The target is an SMI1/KNR4 family protein from Gammaproteobacteria.

Target sequence: MPQGIRVFAKEFLVENYDCSEYLSKYEGGYYDNEACLQLLLPISEVAIDTKHQHLVIGHAGSDGIEFCYRIHKPGVWVFYPIEFEFQMVAANIGQLIEGWCNGTIKV

Starting sequence of the 70-residue minibinder: QSFAEFLEEVKELLEKYGFSEEEQEELIEILIEAAKQGEDEIAYRLIRFLAKNGMSAEEILEVLFKLFDQ

Structure prediction before any mutation:
């Protein structure tokens, strides 16, 4: 489970994160069967990280790399916890999933 | 942490952010009623109250973390 605050109002999330597609289309998350990976979390499991206030919506594997939205920023981002760096990787969730599944988005 | 202790923390945080005693008591009444619905409703009503009274999203998140991530 991501750290941070475990409870959110959807209106608050949509107002401060570019996450409306995720909340409307991916409420139950997204499981990548080939990688055996819960790529996107169901909305009941998302959390906002207390250190950088990014909305954690998924994981790229066992190394702590997170898929997220950033407060007041567009697009879907990856957070690298060792480097403490964010990198925008897709304009929206649909592009993230497509790029992950076809190998064009890598972490 | 008991609910009464939680409400005292809420009052202390609101005082730190400059809310009047009247605003603090208004929120406390809202949270007591929300508690009948569960912890998710408590957080929801707290967020709405703080935003309605002018707190930034960043400040609201800091308050939520202090209250719920103990």
């Amino acid at each position: 489970m991501p750290q941070g605050i475990r409870v959110f109002a959807k209106e608050f999330l949509v107002e401060n994160y570019d996450c409306s597609e995720y909340l409307s289309k991916y409420e139950g998350g997204y499981y990548d069967n080939e990688a055996c990976l819960q790529l996107l979390l169901p909305i009941s499991e998302v959390a906002i990280d207390t250190k950088h206030q990014h909305l954690v919506i998924g994981h790229a594997g066992s190394d702590g790399i997170e898929f997220c939205y950033r407060i007041h920023k567009p697009g879907v981002w990856v957070f690298y916890p060792i480097e403490f760096e964010f990198q925008m990787v897709a304009a929206n969730i649909g592009q993230l999933i497509e790029g992950w599944c076809n190998g064009t988005i890598k972490v | 942490q008991s609910f009464a202790e939680f409400l005292e923390e809420v009052k202390e945080l609101l005082e730190k952010y400059g809310f009047s005693e009247e605003e603090q008591e208004e929120l406390i009444e809202i949270l007591i009623e929300a508690a009948k619905q569960g912890e998710d409703e408590i957080a929801y009503r707290l967020i709405r109250f703080l935003a309605k009274n002018g707190m930034s999203a960043e400040e609201i998140l800091e308050v939520l973390f202090k209250l719920f991530d103990q």

All structures and binding outcomes described here are computational predictions rather than measurements.

The first mutation, L61V, is predicted to impair binding. Leu61, on the binder's fourth helix, rests against target Phe12, Ile48 and Gln53, whereas the valine mutant has no reliable placement on the target. The shorter side chain may be unable to span these residues. The starting sequence remains the working design, on which each mutant is built until one improves on it.

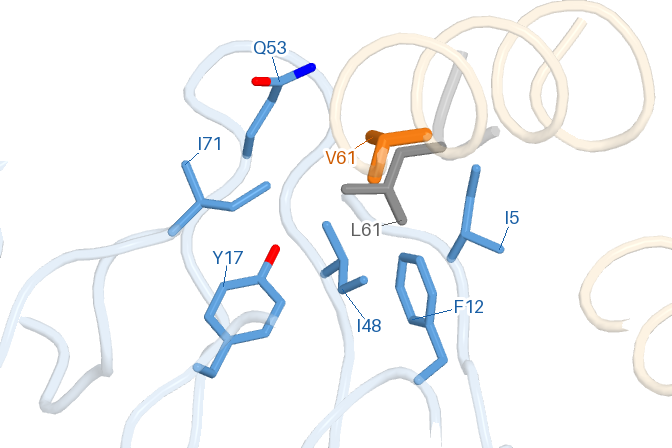
L61V, with the old side chain in gray, the new one in orange, and target Ile5, Phe12, Tyr17, Ile48, Gln53 and Ile71 in blue. The close-ups each come from a single predicted structure, whose polar contacts are dashed; the text follows the consensus of the predictions, so the two can differ.

With I47R in place, the binder is expected to hold the target more loosely. Ile47, on the third helix, lies against target Phe12, and with arginine no dependable complex emerges. A charged group is presumably a poor replacement for a compact hydrocarbon beside this ring.

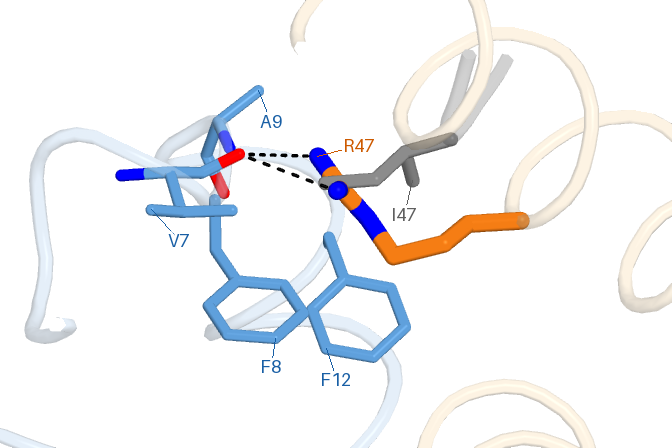
I47R beside target Val7, Phe8, Ala9 and Phe12.

The predicted affinity of the I60L mutant sinks below that of the working design. Ile60, on the fourth helix, also touches target Phe12, but the leucine mutant's binding mode is uncertain. Since both side chains are hydrophobic and equal in size, their different branching may be responsible.

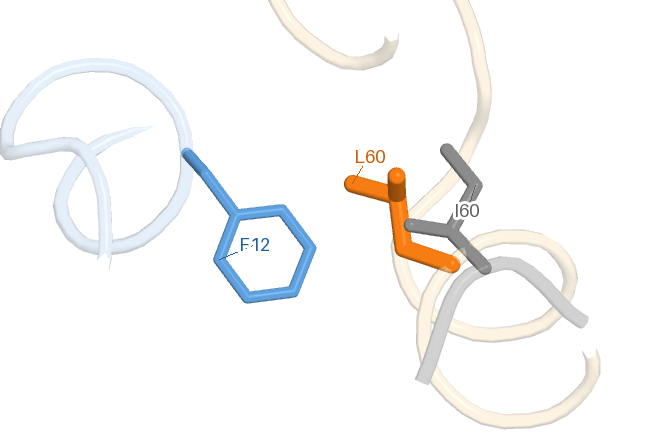
I60L beside target Phe12.

L61W weakens the modelled binding. The fit of leucine against target Phe12, Ile48 and Gln53 gives way to a poorly defined complex. Tryptophan may be too bulky where valine is too short, which suggests that this site selects for shape as well as hydrophobicity.

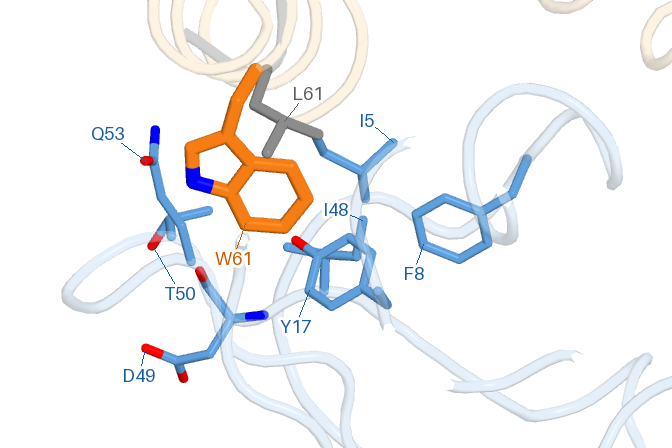
L61W laid onto the working design's pose, with target Ile5, Phe8, Tyr17, Ile48, Asp49, Thr50 and Gln53.

Once E58H is introduced, the binder is predicted to bind less tightly. Glu58, on the fourth helix, contacts target Gln53 and Ile71, with a backbone hydrogen bond to Gln53 and a further hydrogen bond to His72. The histidine mutant cannot be positioned with confidence, perhaps because a carboxylate is the better partner for target His72.

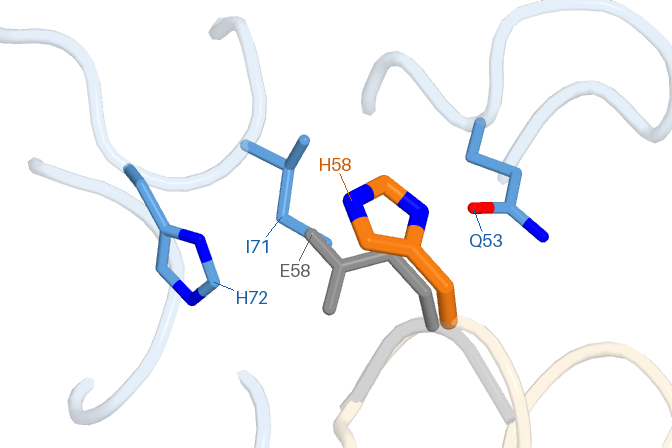
E58H with target Gln53, Ile71 and His72.

The computed affinity of the Y44N mutant rises far above that of the working design. Tyr44, on the third helix, simply leans on target Ala9. Asn44 instead hydrogen-bonds to the backbone of target Arg6, Phe8 and Ala9 and sits against Val7 and Phe8. A small amide that both donates and accepts hydrogen bonds suits the free peptide groups of a loop, which probably explains the gain.

The binder also shifts, bringing its Asp40, Ile47 and Arg48 against target Arg6, Val7 and Ala9, respectively. Binder Ile60 leaves target Phe12, and binder Phe65 leaves target Ile5. Y44N is carried forward in the new working design.

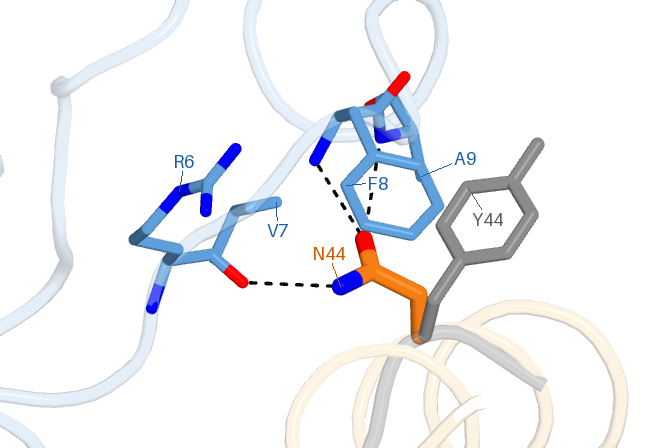
Y44N with target Arg6, Val7, Phe8 and Ala9, the previous binder laid onto the new pose.

D69F is predicted to impair binding severely. Asp69 lies in a binder loop and has no lasting contact with the target, yet the phenylalanine mutant finds no well-defined bound position. The contacts do not explain this loss.

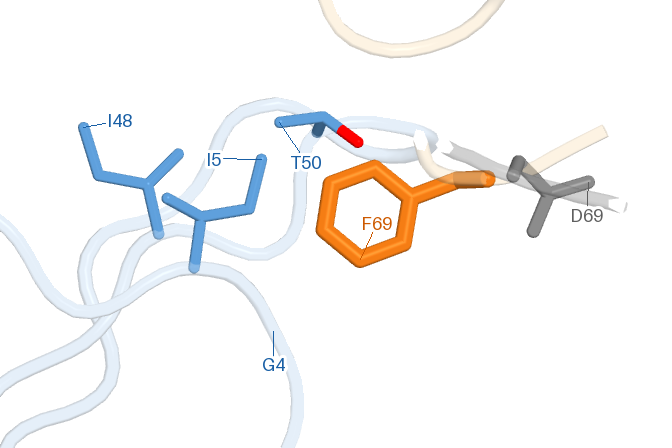
D69F laid onto the working design's pose, near target Gly4, Ile5, Ile48 and Thr50.

With F65R, the binder's modelled grip on the target loosens. Arginine meets target Thr50 and Lys51 from the fourth helix just as phenylalanine does, but binder Glu58 loses its backbone hydrogen bond to target Gln53. That loss may contribute, as may placing a positive charge beside a lysine.

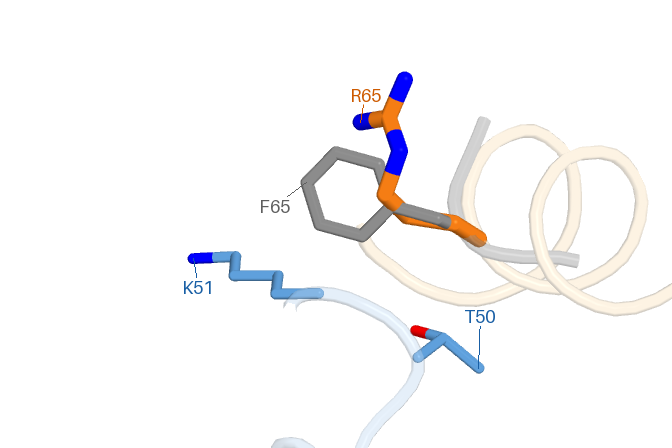
F65R against target Thr50 and Lys51.

The double mutant A4P and F65Y falls below the working design in predicted affinity. Position 4, on the binder's first helix, makes no persistent target contact as either residue, and Tyr65 retains the contacts with target Thr50 and Lys51. Proline may disturb the helix, or the added hydroxyl may be poorly accommodated, but the two effects cannot be separated.

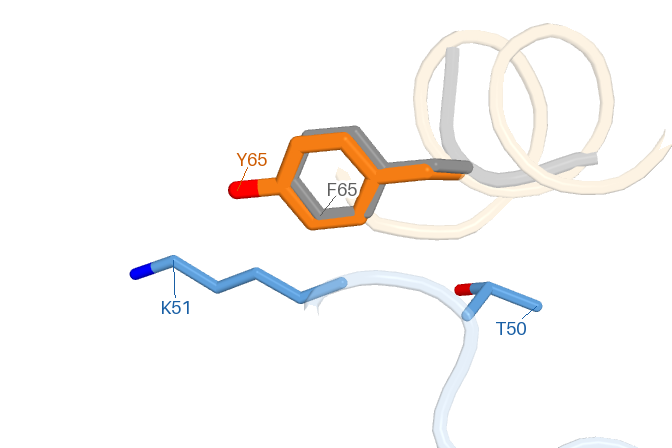
F65Y against target Thr50 and Lys51.

Together, E41L and A57Y greatly reduce computed binding. On the third helix, Glu41 touches target Phe8, a contact that leucine does not maintain. On the fourth, Ala57 fits against target Phe12 and Asn16, whereas tyrosine spreads over Glu11, Phe12 and Glu15 and makes a backbone hydrogen bond to Asn16.

The binder moves, and its Glu58, Ile60 and Leu61 gain packing with target His72, Phe12 and Asn16, respectively. However, binder Arg48 loses its contact with target Ala9 and its salt bridge to Glu11, and binder Glu58 loses its backbone hydrogen bond to target Gln53. The large ring plausibly levers the binder out of position, although neither mutation is tested alone.

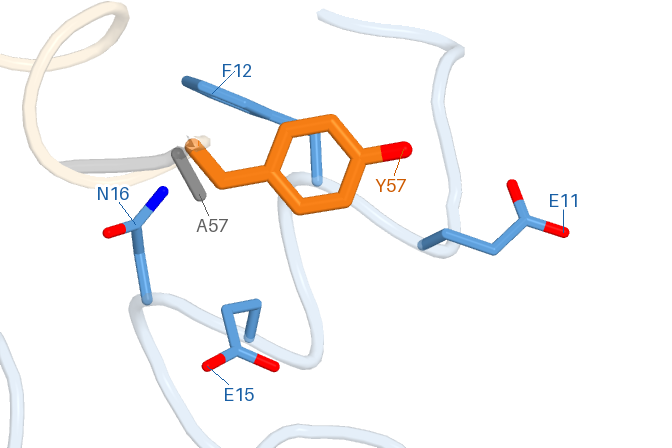
A57Y with target Glu11, Phe12, Glu15 and Asn16, the previous binder laid onto the new pose.

Carrying R48L, the binder is expected to bind about as before. Arg48, on the third helix, touches target Ala9 and pairs with the charge of Glu11, while leucine packs against both residues. The salt bridge thus appears replaceable when contact is preserved. With no clear gain, the working design keeps arginine.

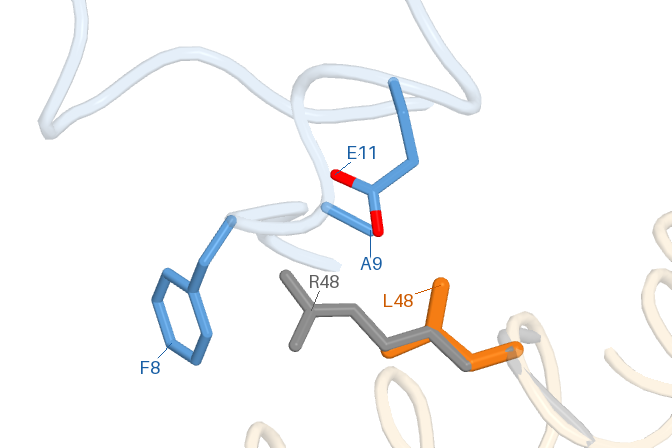
R48L beside target Phe8, Ala9 and Glu11.

The predicted affinity of the L64I mutant drops far below that of the working design. Leu64, on the fourth helix, contacts target Ile5 and Thr50, whereas isoleucine meets Phe8 in a shifted complex. Binder Ala43, Ile47 and Ile60 pick up target Val7, Phe8 and Phe12, respectively, but binder Asp40 leaves target Arg6, and Asn44 loses its hold on the Arg6 backbone and on Val7. Branching closer to the main chain seems to reseat the binder at the expense of its grip on the target loop.

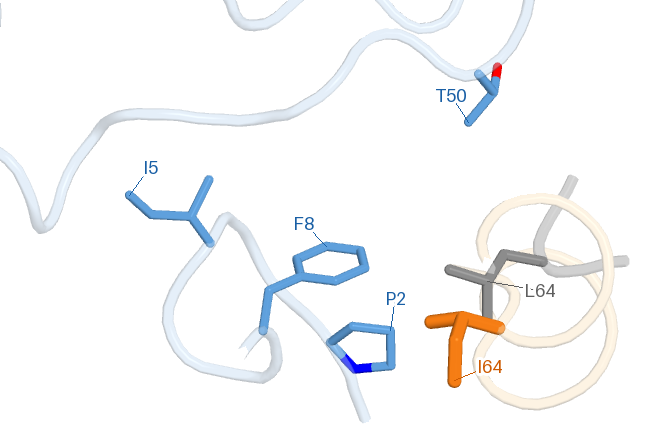
L64I among target Pro2, Ile5, Phe8 and Thr50.

L61E sharply impairs predicted binding. Leucine's contacts with target Phe12, Ile48 and Gln53 are replaced by no credible bound arrangement. The likely cause is the cost of stripping water from a carboxylate in a largely nonpolar site.

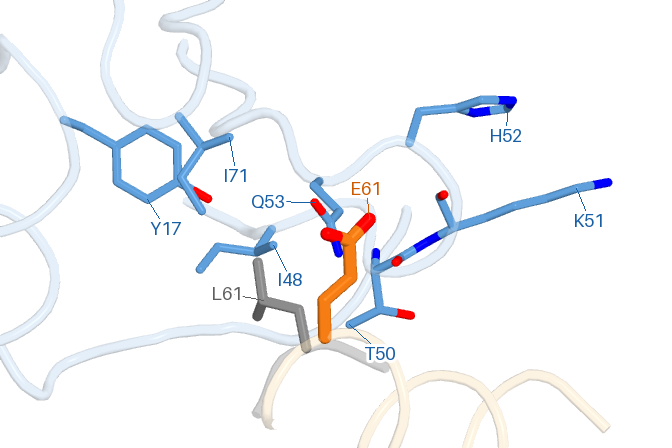
L61E laid onto the working design's pose, with target Tyr17, Ile48, Thr50, Lys51, His52, Gln53 and Ile71.

When E58N and L61Y are combined, the binder is modelled as binding far more loosely. Its Glu58 normally engages target Gln53, Ile71 and His72, and its Leu61 covers Phe12, Ile48 and Gln53, but the mutant cannot be placed reliably. Asparagine may be too short and tyrosine too large, and either could account for the result.

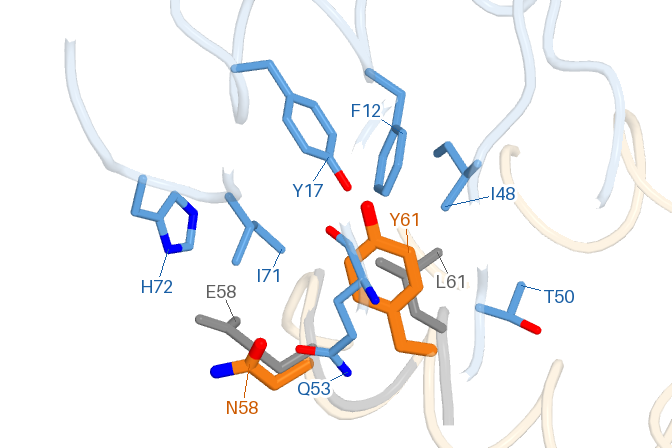
E58N and L61Y laid onto the working design's pose, with target Phe12, Tyr17, Ile48, Thr50, Gln53, Ile71 and His72.

E58H, now made alongside Asn44, has a computed affinity far below that of the working design. Histidine hydrogen-bonds to target Gln53 and touches Ile71, but lacks glutamate's bond to His72. Farther away, binder Asp40 releases target Arg6, and Asn44 loses its bond to the Arg6 backbone and its contact with Val7. Glutamate is preferred in both backgrounds, possibly because it helps to align the whole interface.

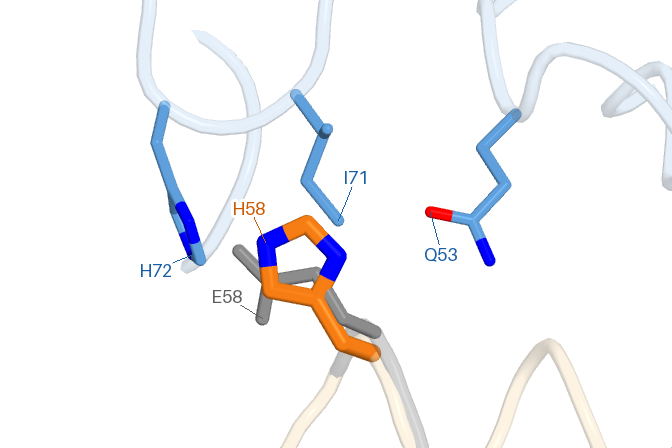
E58H beside target Gln53, Ile71 and His72.

The pair D40Q and R48K, both on the third helix, is predicted to weaken binding greatly. Gln40 keeps aspartate's contact with target Arg6 and adds Phe8, while Lys48 retains neither of arginine's partners, target Ala9 and Glu11. Binder Asn44 again parts from the target's Arg6 backbone and Val7. Because leucine is tolerated at position 48, the missing salt bridge alone is an unlikely explanation, and the disturbed loop contacts may matter more.

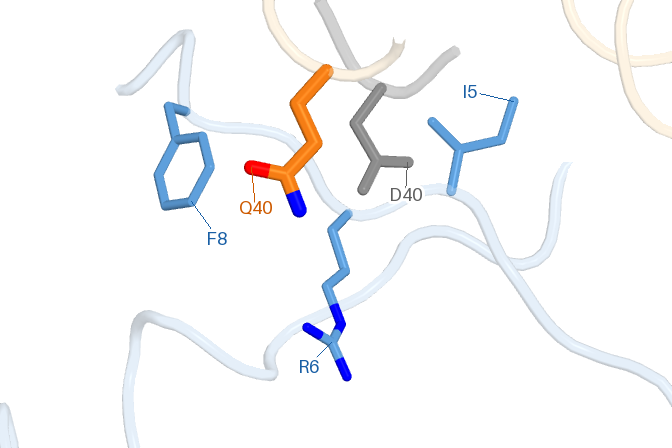
D40Q with target Ile5, Arg6 and Phe8.

With L61D, the binder is expected to hold the target much more weakly. Leucine no longer covers target Phe12, Ile48 and Gln53, and the bound geometry is unresolved. Aspartate is both short and charged, so it may combine the drawbacks inferred for valine and glutamate.

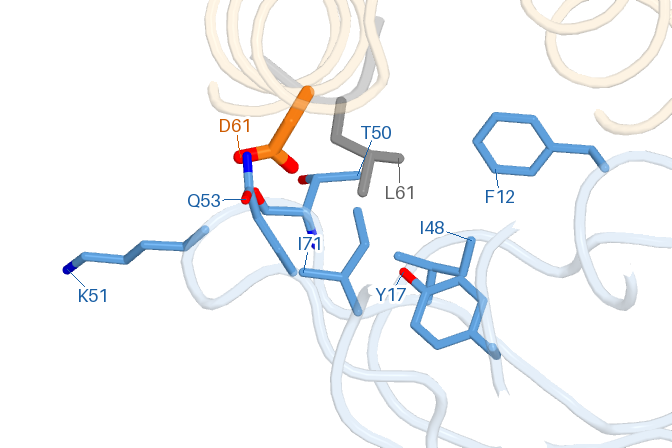
L61D laid onto the working design's pose, with target Phe12, Tyr17, Ile48, Thr50, Lys51, Gln53 and Ile71.

The predicted affinity of the Q37Y and E62S mutant climbs above that of the working design. Position 37, on the binder's second helix, has no stable target contact before or after, and position 62, on the fourth, only grazes target Gln53 as either glutamate or serine. The contacts offer no explanation, and neither mutation can be credited alone. Both are carried forward.

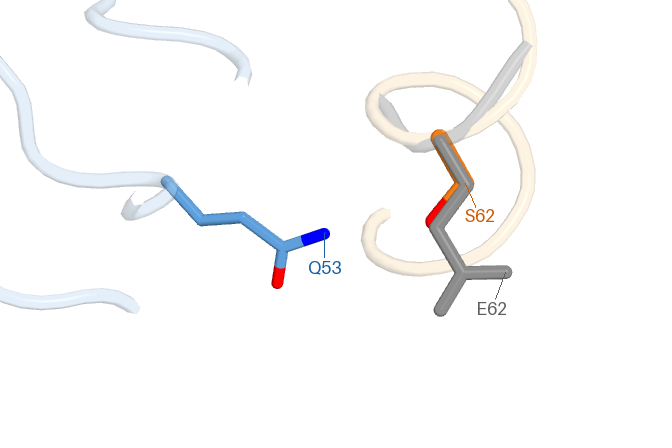
E62S near target Gln53.

A35G with D69F strongly impairs modelled binding. Position 35, on the binder's second helix, engages the target as neither alanine nor glycine. Unlike aspartate, binder Phe69 reaches target Gly4 and Ile5, but binder Leu64 loses target Thr50 and Phe65 loses Lys51. Glycine may loosen its helix, although the earlier loss with D69F alone suggests that phenylalanine contributes. Neither mutation is kept.

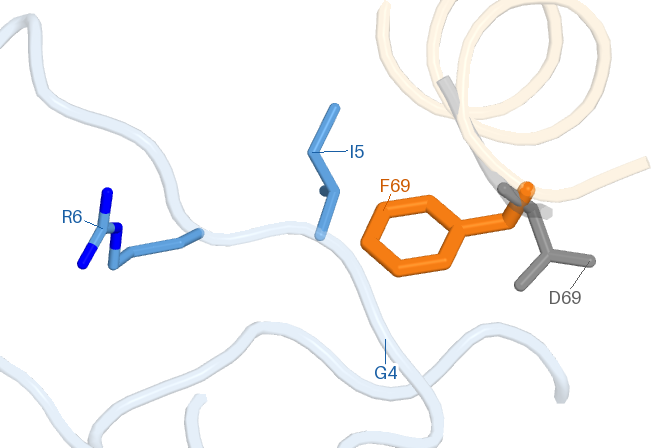
D69F with target Gly4, Ile5 and Arg6, the previous binder laid onto the new pose.

The best design overall carries Q37Y, Y44N and E62S. It is predicted to bind far better than the starting sequence, through a confidently modelled interface.

Final sequence: QSFAEFLEEVKELLEKYGFSEEEQEELIEILIEAAKYGEDEIANRLIRFLAKNGMSAEEILSVLFKLFDQ

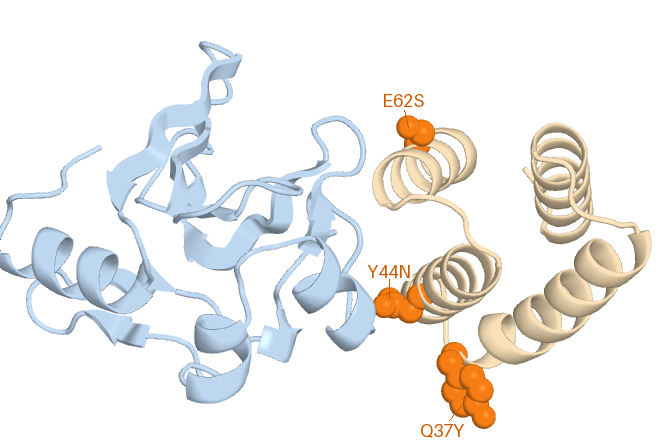
The final complex, with the target in pale blue, the binder in pale orange and the side chains that differ from the start as orange spheres.

The predictions favor a binder whose third helix grips the target loop from Arg6 to Ala9. The central residue is Asn44, whose small amide hydrogen-bonds to the loop backbone. Around it, binder Asp40, Glu41 and Ala43 meet target Arg6, Phe8 and Ile5, respectively, and the hydrophobic Ile47 covers target Val7 and Phe12. Binder position 48 accepts arginine or leucine, both of which reach target Ala9 and Glu11.

On the fourth helix, the predictions favor Leu61 against target Phe12, Ile48 and Gln53, Leu64 against target Ile5 and Thr50, and Glu58 hydrogen-bonded to target Gln53 and His72. Phenylalanine is preferred at binder position 65, beside target Thr50 and Lys51, and binder Phe68 adds contact with target Ile5. Position 57 is probably best kept small, while Tyr37 and Ser62 help as a pair for reasons that remain unclear.

The same predictions argue against shorter, bulkier or acidic residues at binder position 61, arginine at 47 or 65, histidine at 58 and phenylalanine at 69. Even exchanging leucine and isoleucine at 60 or 64 is unfavorable. New contacts are no sure sign of improvement against this target, particularly when they displace the hydrogen bonds of binder Asn44 or Glu58.